# Design review: a minibinder for a Bacteroidales Fe-S metabolism protein

## The starting design

The starting design is a 93-residue helical minibinder that lays its third and fourth helices against the target, an Fe-S metabolism associated domain-containing protein from Bacteroidales.

Target sequence: MKTKAIYKHQVDFIETLRELDTWVDKFNFLIDLSSLISPVCSSELIPYRIAACQSRTYFRAWSEDGLLRVDGWSNTPVQRGIVASMIKMFDHVPLSEFSTETDIFFHKNSGLINNLTPLRQEGLKEMIKRIIVLYKDTK

Starting binder: GFIEEVIAAAFADILNLQRESKSIEEFARSLRRYLRAVKRIIREKGYSRKETKKALDEIGVLVIQAISDELGGKSYPVLKAILKVFKEVMNEN

Binder helix 3 runs from the target's Trp23 and Phe27 toward its Val78 and Arg120. Helix 4 follows the target helix that carries Val24, Asn28, Ile31 and Asp32. All structures and binding outcomes here are computed, and none has been tested by experiment. Each design edits the current lead, initially the starting binder, and is judged against it.

## Helix 3 and the neighboring face of helix 4

The first design changes Val61 to Ser and Asp69 to Tyr, both in helix 3. Val61 packs against the target's Trp23 and Asn115, while Asp69 forms a salt bridge with its Arg120. The modeled complex suggests that binding is about the same, so neither edit is kept. Ser61 touches the target's Trp23 and Phe27 and hydrogen-bonds to Asn115, and Tyr69 trades the salt bridge for contact with Gln54. The old contacts may be dispensable, or gains may offset losses.

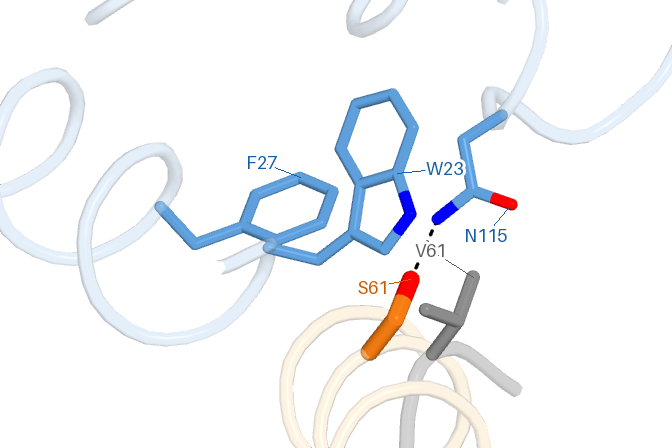
Val61 to Ser near the target's Trp23, Phe27 and Asn115, with the old side chain gray, the new one orange and target residues blue. Dashes in these pictures mark polar contacts in a single prediction; a bond that most other predictions lack is treated as absent in the text.

Next comes Ser68 to Tyr in helix 3. The serine rests on the target's Val78 and hydrogen-bonds to its backbone. The predicted binding call is a large loss. No reliable complex emerges, perhaps because the ring cannot fit where a small polar group meets the target's main chain.

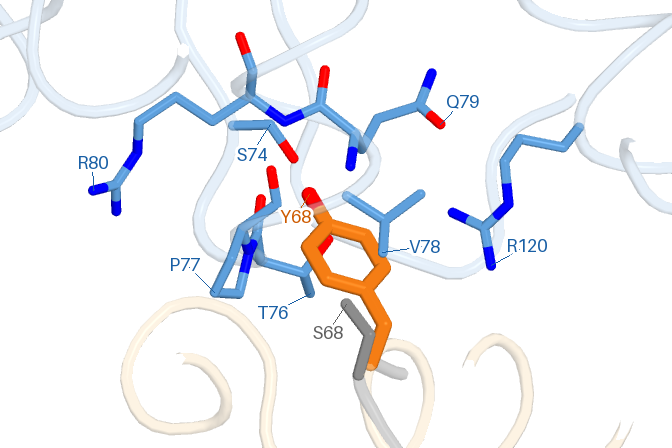
Ser68 to Tyr, overlaid on the earlier pose, near the target's Thr76, Val78 and Arg120.

Another design pairs Asp57 to Arg in helix 3 with Phe86 to Leu in helix 4. Both original residues pack on the target's Trp23, and Asp57 also hydrogen-bonds to it. For this variant, predicted affinity falls sharply. The model cannot place the binder with confidence, so the charge reversal and the lost ring cannot be told apart as causes.

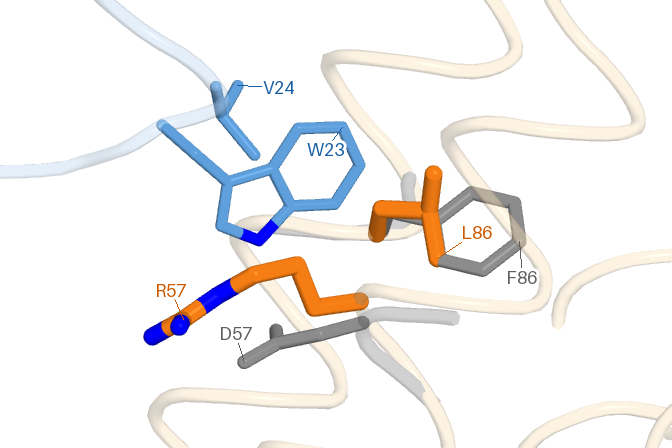
Asp57 to Arg and Phe86 to Leu beside the target's Trp23 and Val24.

Ile64 to Glu replaces a helix 3 side chain that lies against the target's Phe27. The edit is predicted to strongly disfavor binding, and it yields no trustworthy pose. Burying a carboxylate against an aromatic ring would cost hydration and remove hydrophobic contact.

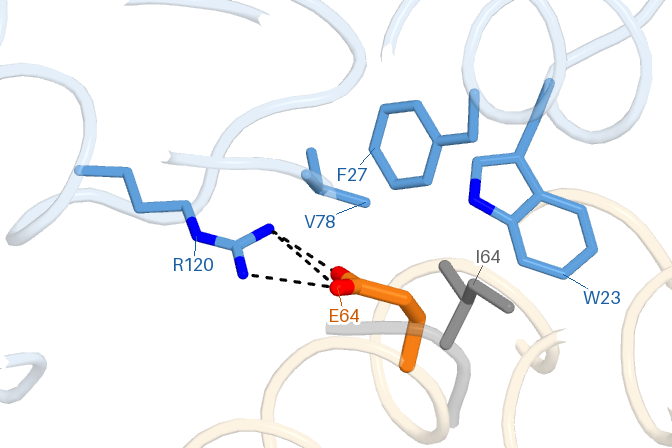
Ile64 to Glu among the target's Trp23, Phe27, Val78 and Arg120.

Asp57 to Leu is combined with Lys80 to Trp. Asp57 contacts the target's Trp23, while Lys80, in helix 4, hydrogen-bonds to its Asn28, packs on Ile31 and pairs with Asp32. Modeling suggests much looser binding, with the docking left uncertain. Both edits remove charged, hydrogen-bonding groups, and either could be responsible.

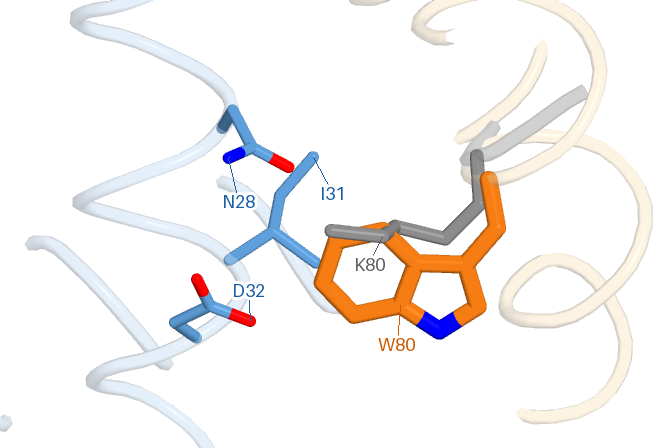
Lys80 to Trp beside the target's Asn28, Ile31 and Asp32.

Gly60 to Leu and Ser68 to Ile both add bulk to helix 3. The glycine only grazes the target's Trp23, and the serine bonds to the backbone of its Val78. The computed call is a heavy loss, without a dependable pose. Crowding at either site is plausible, as is the loss of the serine's hydrogen bond.

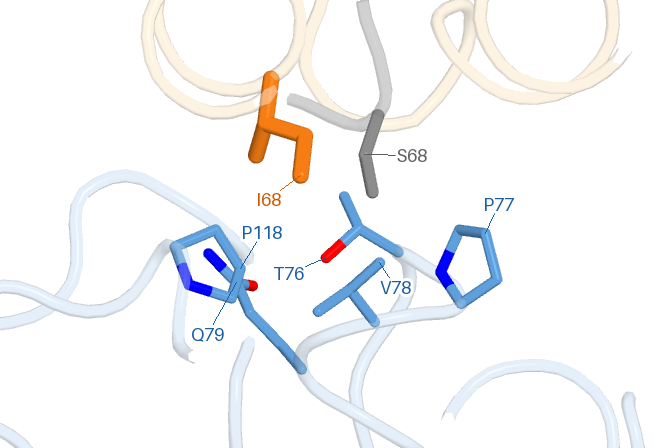
Ser68 to Ile near the target's Thr76, Pro77, Val78 and Gln79.

The following design makes Ser68 to Thr and Leu79 to Arg. Ser68 sits on the target's Val78, and Leu79, in helix 4, covers its Ile31 and Pro77. Expected affinity drops steeply, and no convincing complex forms. Threonine keeps a hydroxyl, so suspicion falls on the charge entering a hydrophobic patch, though threonine's branching could also interfere.

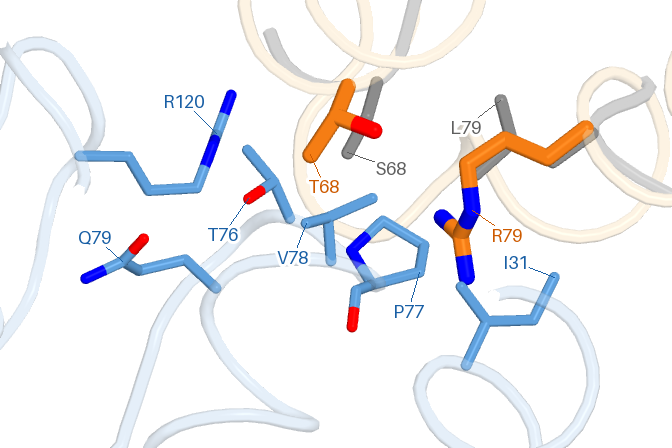
Ser68 to Thr and Leu79 to Arg, overlaid on the earlier pose, near the target's Ile31, Pro77 and Val78.

Ser68 to Asp alters only the side chain that bonds to the backbone of the target's Val78. In the prediction it strongly favors binding, and this design becomes the current lead. Asp68 keeps that bond and adds a hydrogen bond to the target's Thr76 and a salt bridge with Arg120. A short carboxylate seems well matched to a site that offers hydrogen-bond donors next to a positive charge.

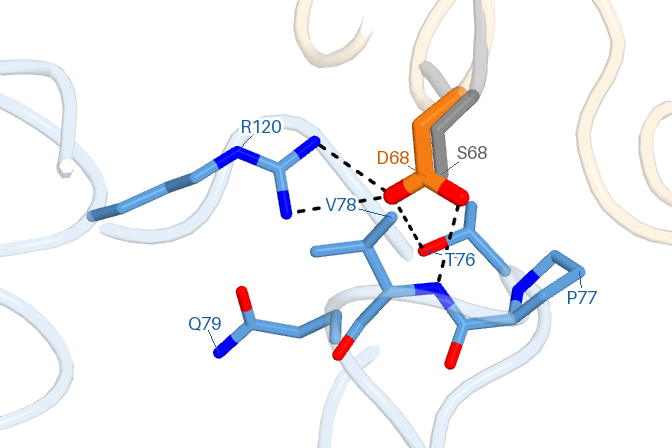
Ser68 to Asp among the target's Thr76, Val78 and Arg120.

## The surface around the target's Phe27 and Asn115

With Asp68 in place, the next edit is Gln65 to Phe in helix 3. The glutamine packs against the target's Phe27, Leu116, Thr117 and Arg120, and hydrogen-bonds to Arg120 and the backbone of Asn115 and Thr117. The modeled complex suggests looser binding. Phe65 keeps the packing and reaches the target's Val78, but loses the side-chain hydrogen bonds, which extra hydrophobic contact apparently cannot replace.

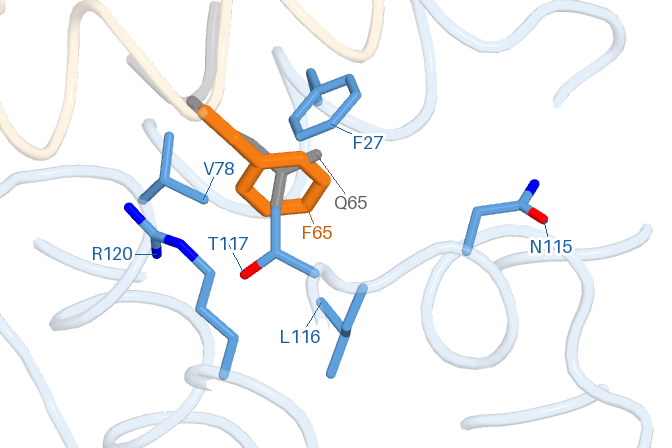
Gln65 to Phe near the target's Phe27, Asn115, Thr117 and Arg120.

Gln65 to Asn comes with Asp68 to Leu. The glutamine ties into the target's backbone at Asn115 and Thr117, and the aspartate bonds to its Thr76, Val78 and Arg120. The predicted call is a large loss. Asn65 still bonds to the target's Asn115 and Arg120 but no longer to Thr117, while Leu68 only packs on Pro77, Val78 and Arg120. Both edits give up polar contacts, and both may contribute.

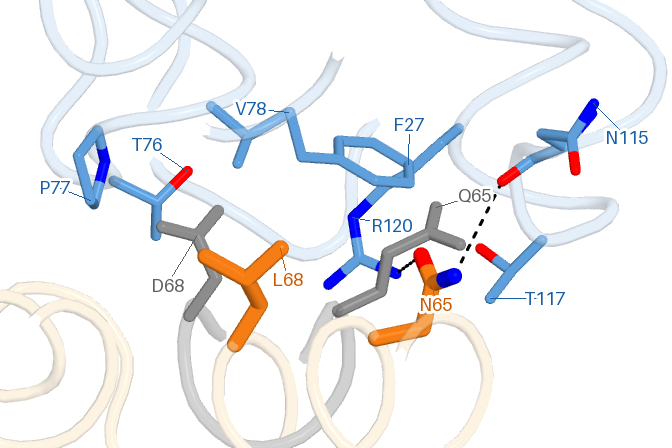
Gln65 to Asn and Asp68 to Leu near the target's Val78, Asn115, Thr117 and Arg120.

Val61 to Ala is paired with Tyr76 to Lys in helix 4. Val61 touches the target's Trp23 and Asn115, and Tyr76 rests on its Ile31. Predicted affinity rises, and both edits join Asp68 in the current lead. Ala61 packs on the target's Phe27, while Lys76 merely brushes Ile31 and Pro77.

Elsewhere, binder Lys53 gains a salt bridge with the target's Asp21, and binder Asp57 exchanges its earlier hydrogen bond to Trp23 for one to that residue's backbone. Binder Gln65 loses its side-chain bond to Arg120. The smaller residue at 61 may let helix 3 settle differently, but neither edit is tested alone.

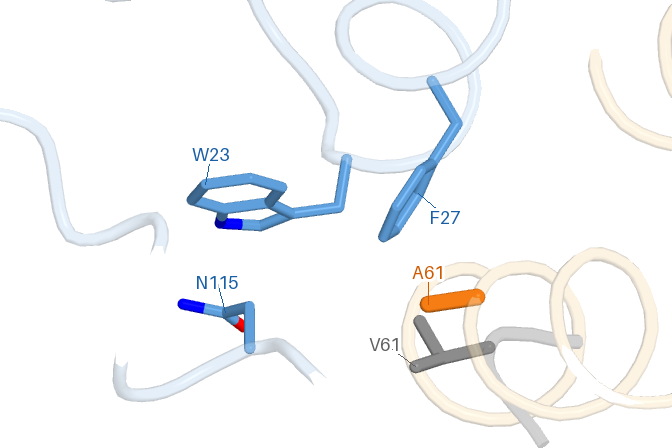
Val61 to Ala near the target's Trp23, Phe27 and Asn115.

The next design carries Gln65 to Lys and Asp69 to Asn. Gln65 bonds to the target's backbone at Asn115 and Thr117, and Asp69 touches its Gln54 and pairs with Arg120. Together the edits are predicted to disfavor binding severely. Lys65 contacts only the target's Pro118, and Asn69 makes just glancing contact. Since the first design tolerates losing Asp69, the lysine is the likelier cause, though both edits make the binder more positive near the target's Arg120.

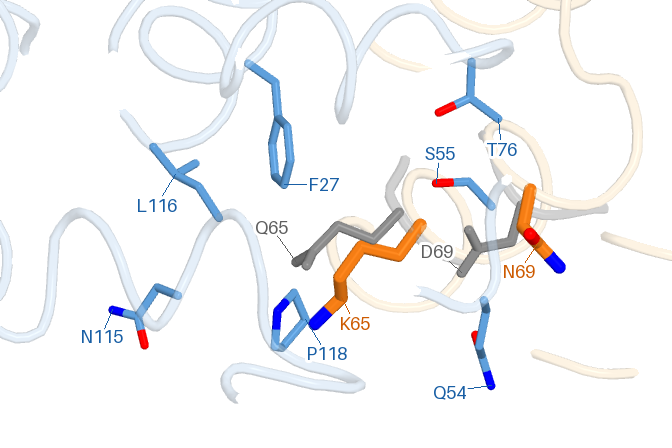
Gln65 to Lys and Asp69 to Asn near the target's Gln54, Asn115 and Pro118.

## The connecting loop and the edges of the interface

Gly72 to Asp changes the loop between helices 3 and 4, where the glycine skims the target's Asn75, Thr76 and Pro77. Modeling points to much looser binding. Asp72 gains a hydrogen bond to the target's Asn75, so the contacts do not explain the result. The turn may need a backbone conformation that suits glycine.

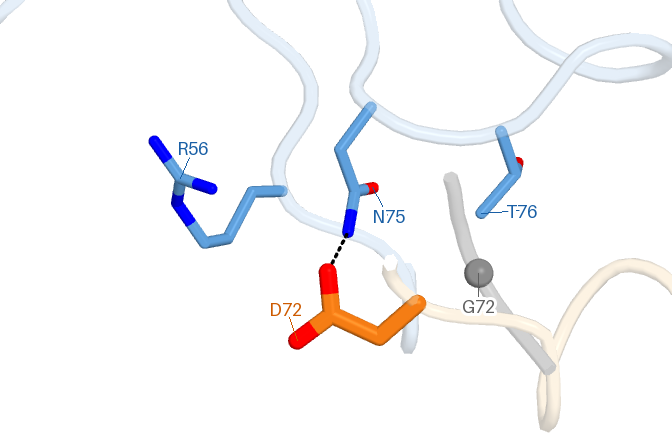
Gly72 to Asp near the target's Arg56, Asn75 and Thr76.

Asp69 to His and Lys80 to Tyr replace residues that form salt bridges with the target's Arg120 and Asp32, respectively. Lys80 also bonds to its Asn28. The computed call is essentially no change, and the current lead stands. His69 stays against the target's Gln54, and Tyr80 packs on Ile31 and hydrogen-bonds to Asp32. These salt bridges appear replaceable, at least when other contacts compensate.

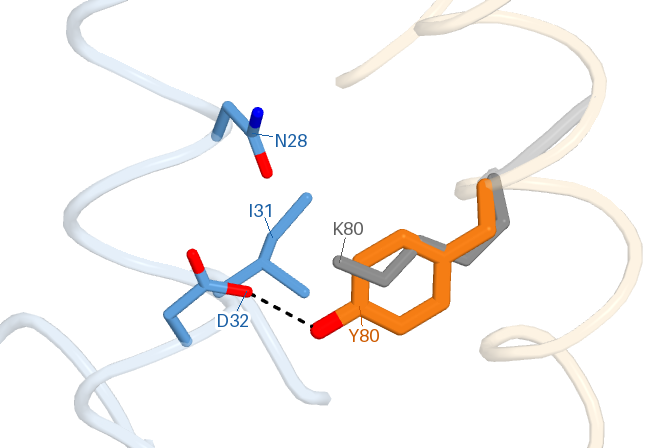
Lys80 to Tyr beside the target's Asn28, Ile31 and Asp32.

Asp57 to Ile removes a side chain that now packs on the target's Thr22 and Trp23 and hydrogen-bonds to the backbone of Trp23 and Val24. Predicted affinity falls a long way. Ile57 only packs on Trp23, and binder Lys53 loses its salt bridge. Trp23 and Val24 begin a target helix, so the aspartate probably caps exposed backbone NH groups, which isoleucine cannot do.

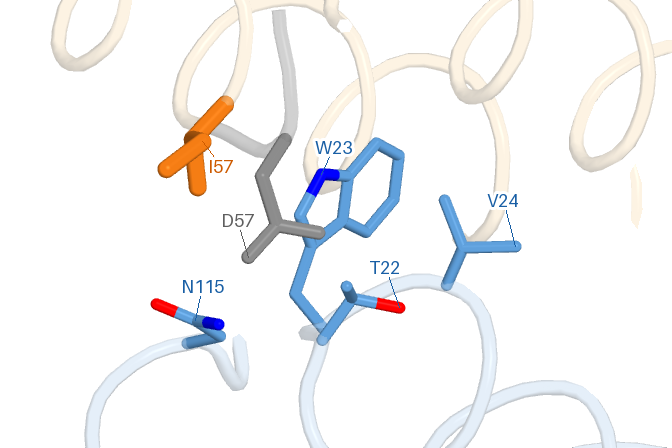
Asp57 to Ile near the target's Thr22, Trp23 and Val24.

Met90 to Leu edits the end of helix 4, where methionine lies on the target's Thr22 and Val24. Its predicted influence on binding is roughly neutral, and it is not carried forward. Leucine touches the same residues, suggesting that either hydrophobic side chain serves.

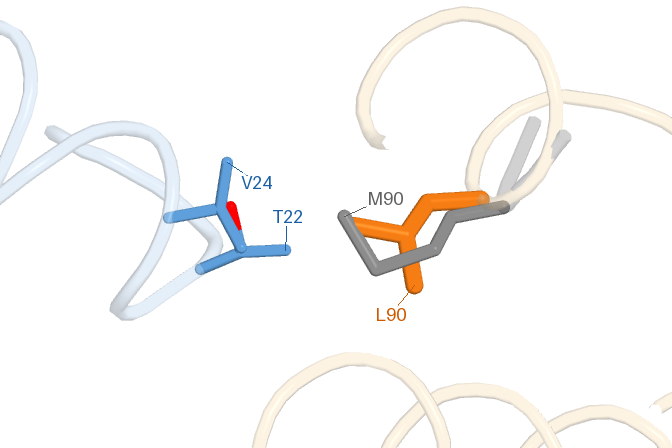
Met90 to Leu against the target's Thr22 and Val24.

## The target's backbone contacts

Asp57 to Gly deletes the side chain that bonds to the backbone of the target's Trp23 and Val24. The modeled complex suggests far weaker binding. Gly57 hardly reaches Trp23, and the salt bridge from binder Lys53 again disappears. With glycine and isoleucine faring alike, the missing carboxylate is a better explanation than crowding.

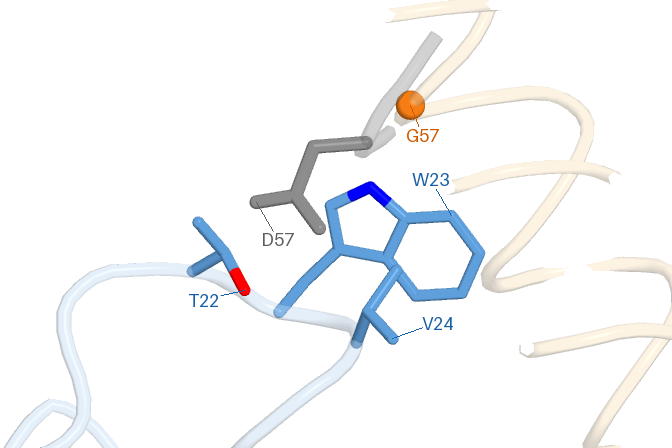
Asp57 to Gly near the target's Thr22, Trp23 and Val24.

Gln65 to Glu is combined with Asp68 to Tyr. Gln65 bonds to the target's backbone at Asn115 and Thr117, and Asp68 engages its Thr76, Val78 and Arg120. The predicted call is a severe loss, with no credible pose. Tyrosine at 68 is disruptive alone in the starting binder and may suffice here. Glutamate also lacks the amide that lets glutamine donate hydrogen bonds.

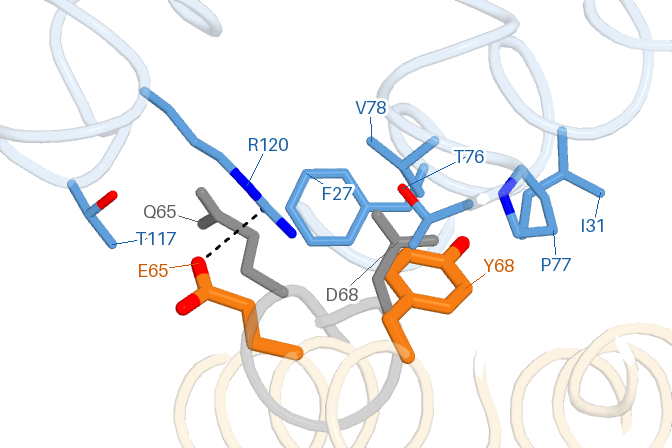
Gln65 to Glu and Asp68 to Tyr near the target's Phe27, Val78, Thr117 and Arg120.

Asp57 to Asn accompanies Lys76 to Arg. The aspartate bonds to the backbone of the target's Trp23 and Val24, while the lysine lightly touches its Ile31 and Pro77. Expected affinity drops sharply. Arg76 packs on the target's Ile31, bonds to its backbone and pairs with Asp32, but Asn57 keeps only a contact with Thr22. The lost cap is the likelier cause, hinting that aspartate's charge matters as well as its shape.

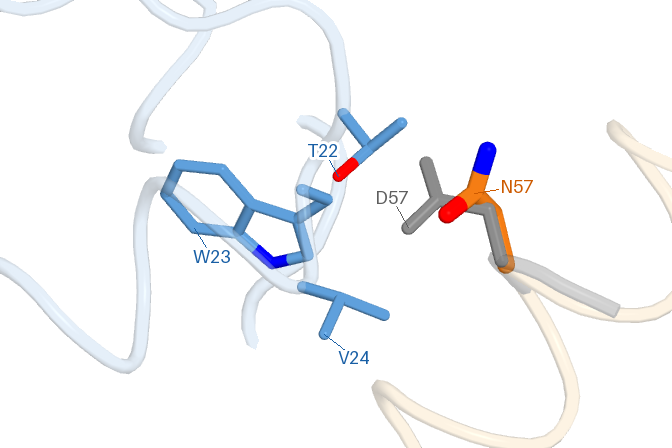
Asp57 to Asn near the target's Thr22, Trp23 and Val24.

## What this target wants

The best design carries Val61 to Ala, Ser68 to Asp and Tyr76 to Lys. Its interface is modeled with confidence, and it is predicted to bind far better than the starting design.

Final binder: GFIEEVIAAAFADILNLQRESKSIEEFARSLRRYLRAVKRIIREKGYSRKETKKALDEIGALVIQAIDDELGGKSKPVLKAILKVFKEVMNEN

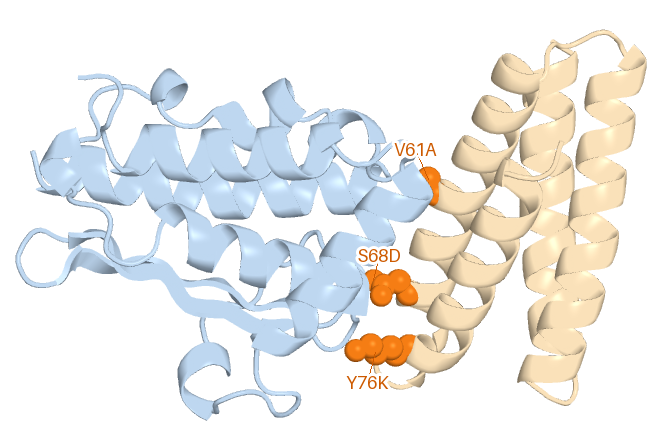
The whole final complex, with the target pale blue, the binder pale orange and the side chains that differ from the start as orange spheres.

The predictions favor polar side chains on helix 3 that hydrogen-bond to the target's backbone. Binder Asp57 meets the helix start at the target's Trp23 and Val24. Binder Gln65 reaches the target's Asn115 and Thr117. Binder Asp68, the clearest single gain, links the target's Thr76, Val78 and Arg120.

Around these anchors, the models favor hydrophobic residues: binder Ile64 on the target's Phe27 and, less certainly, binder Leu79 on its Ile31 and Pro77. Glycine is preferred at binder position 72, and Ala61 with Lys76 is supported only as a pair. Binder positions 69, 80 and 90 look more tolerant.

The predictions argue against removing the carboxylate at binder position 57, placing bulky or nonpolar residues at 68, trading the amide at 65 for packing, or putting charge into the hydrophobic contacts.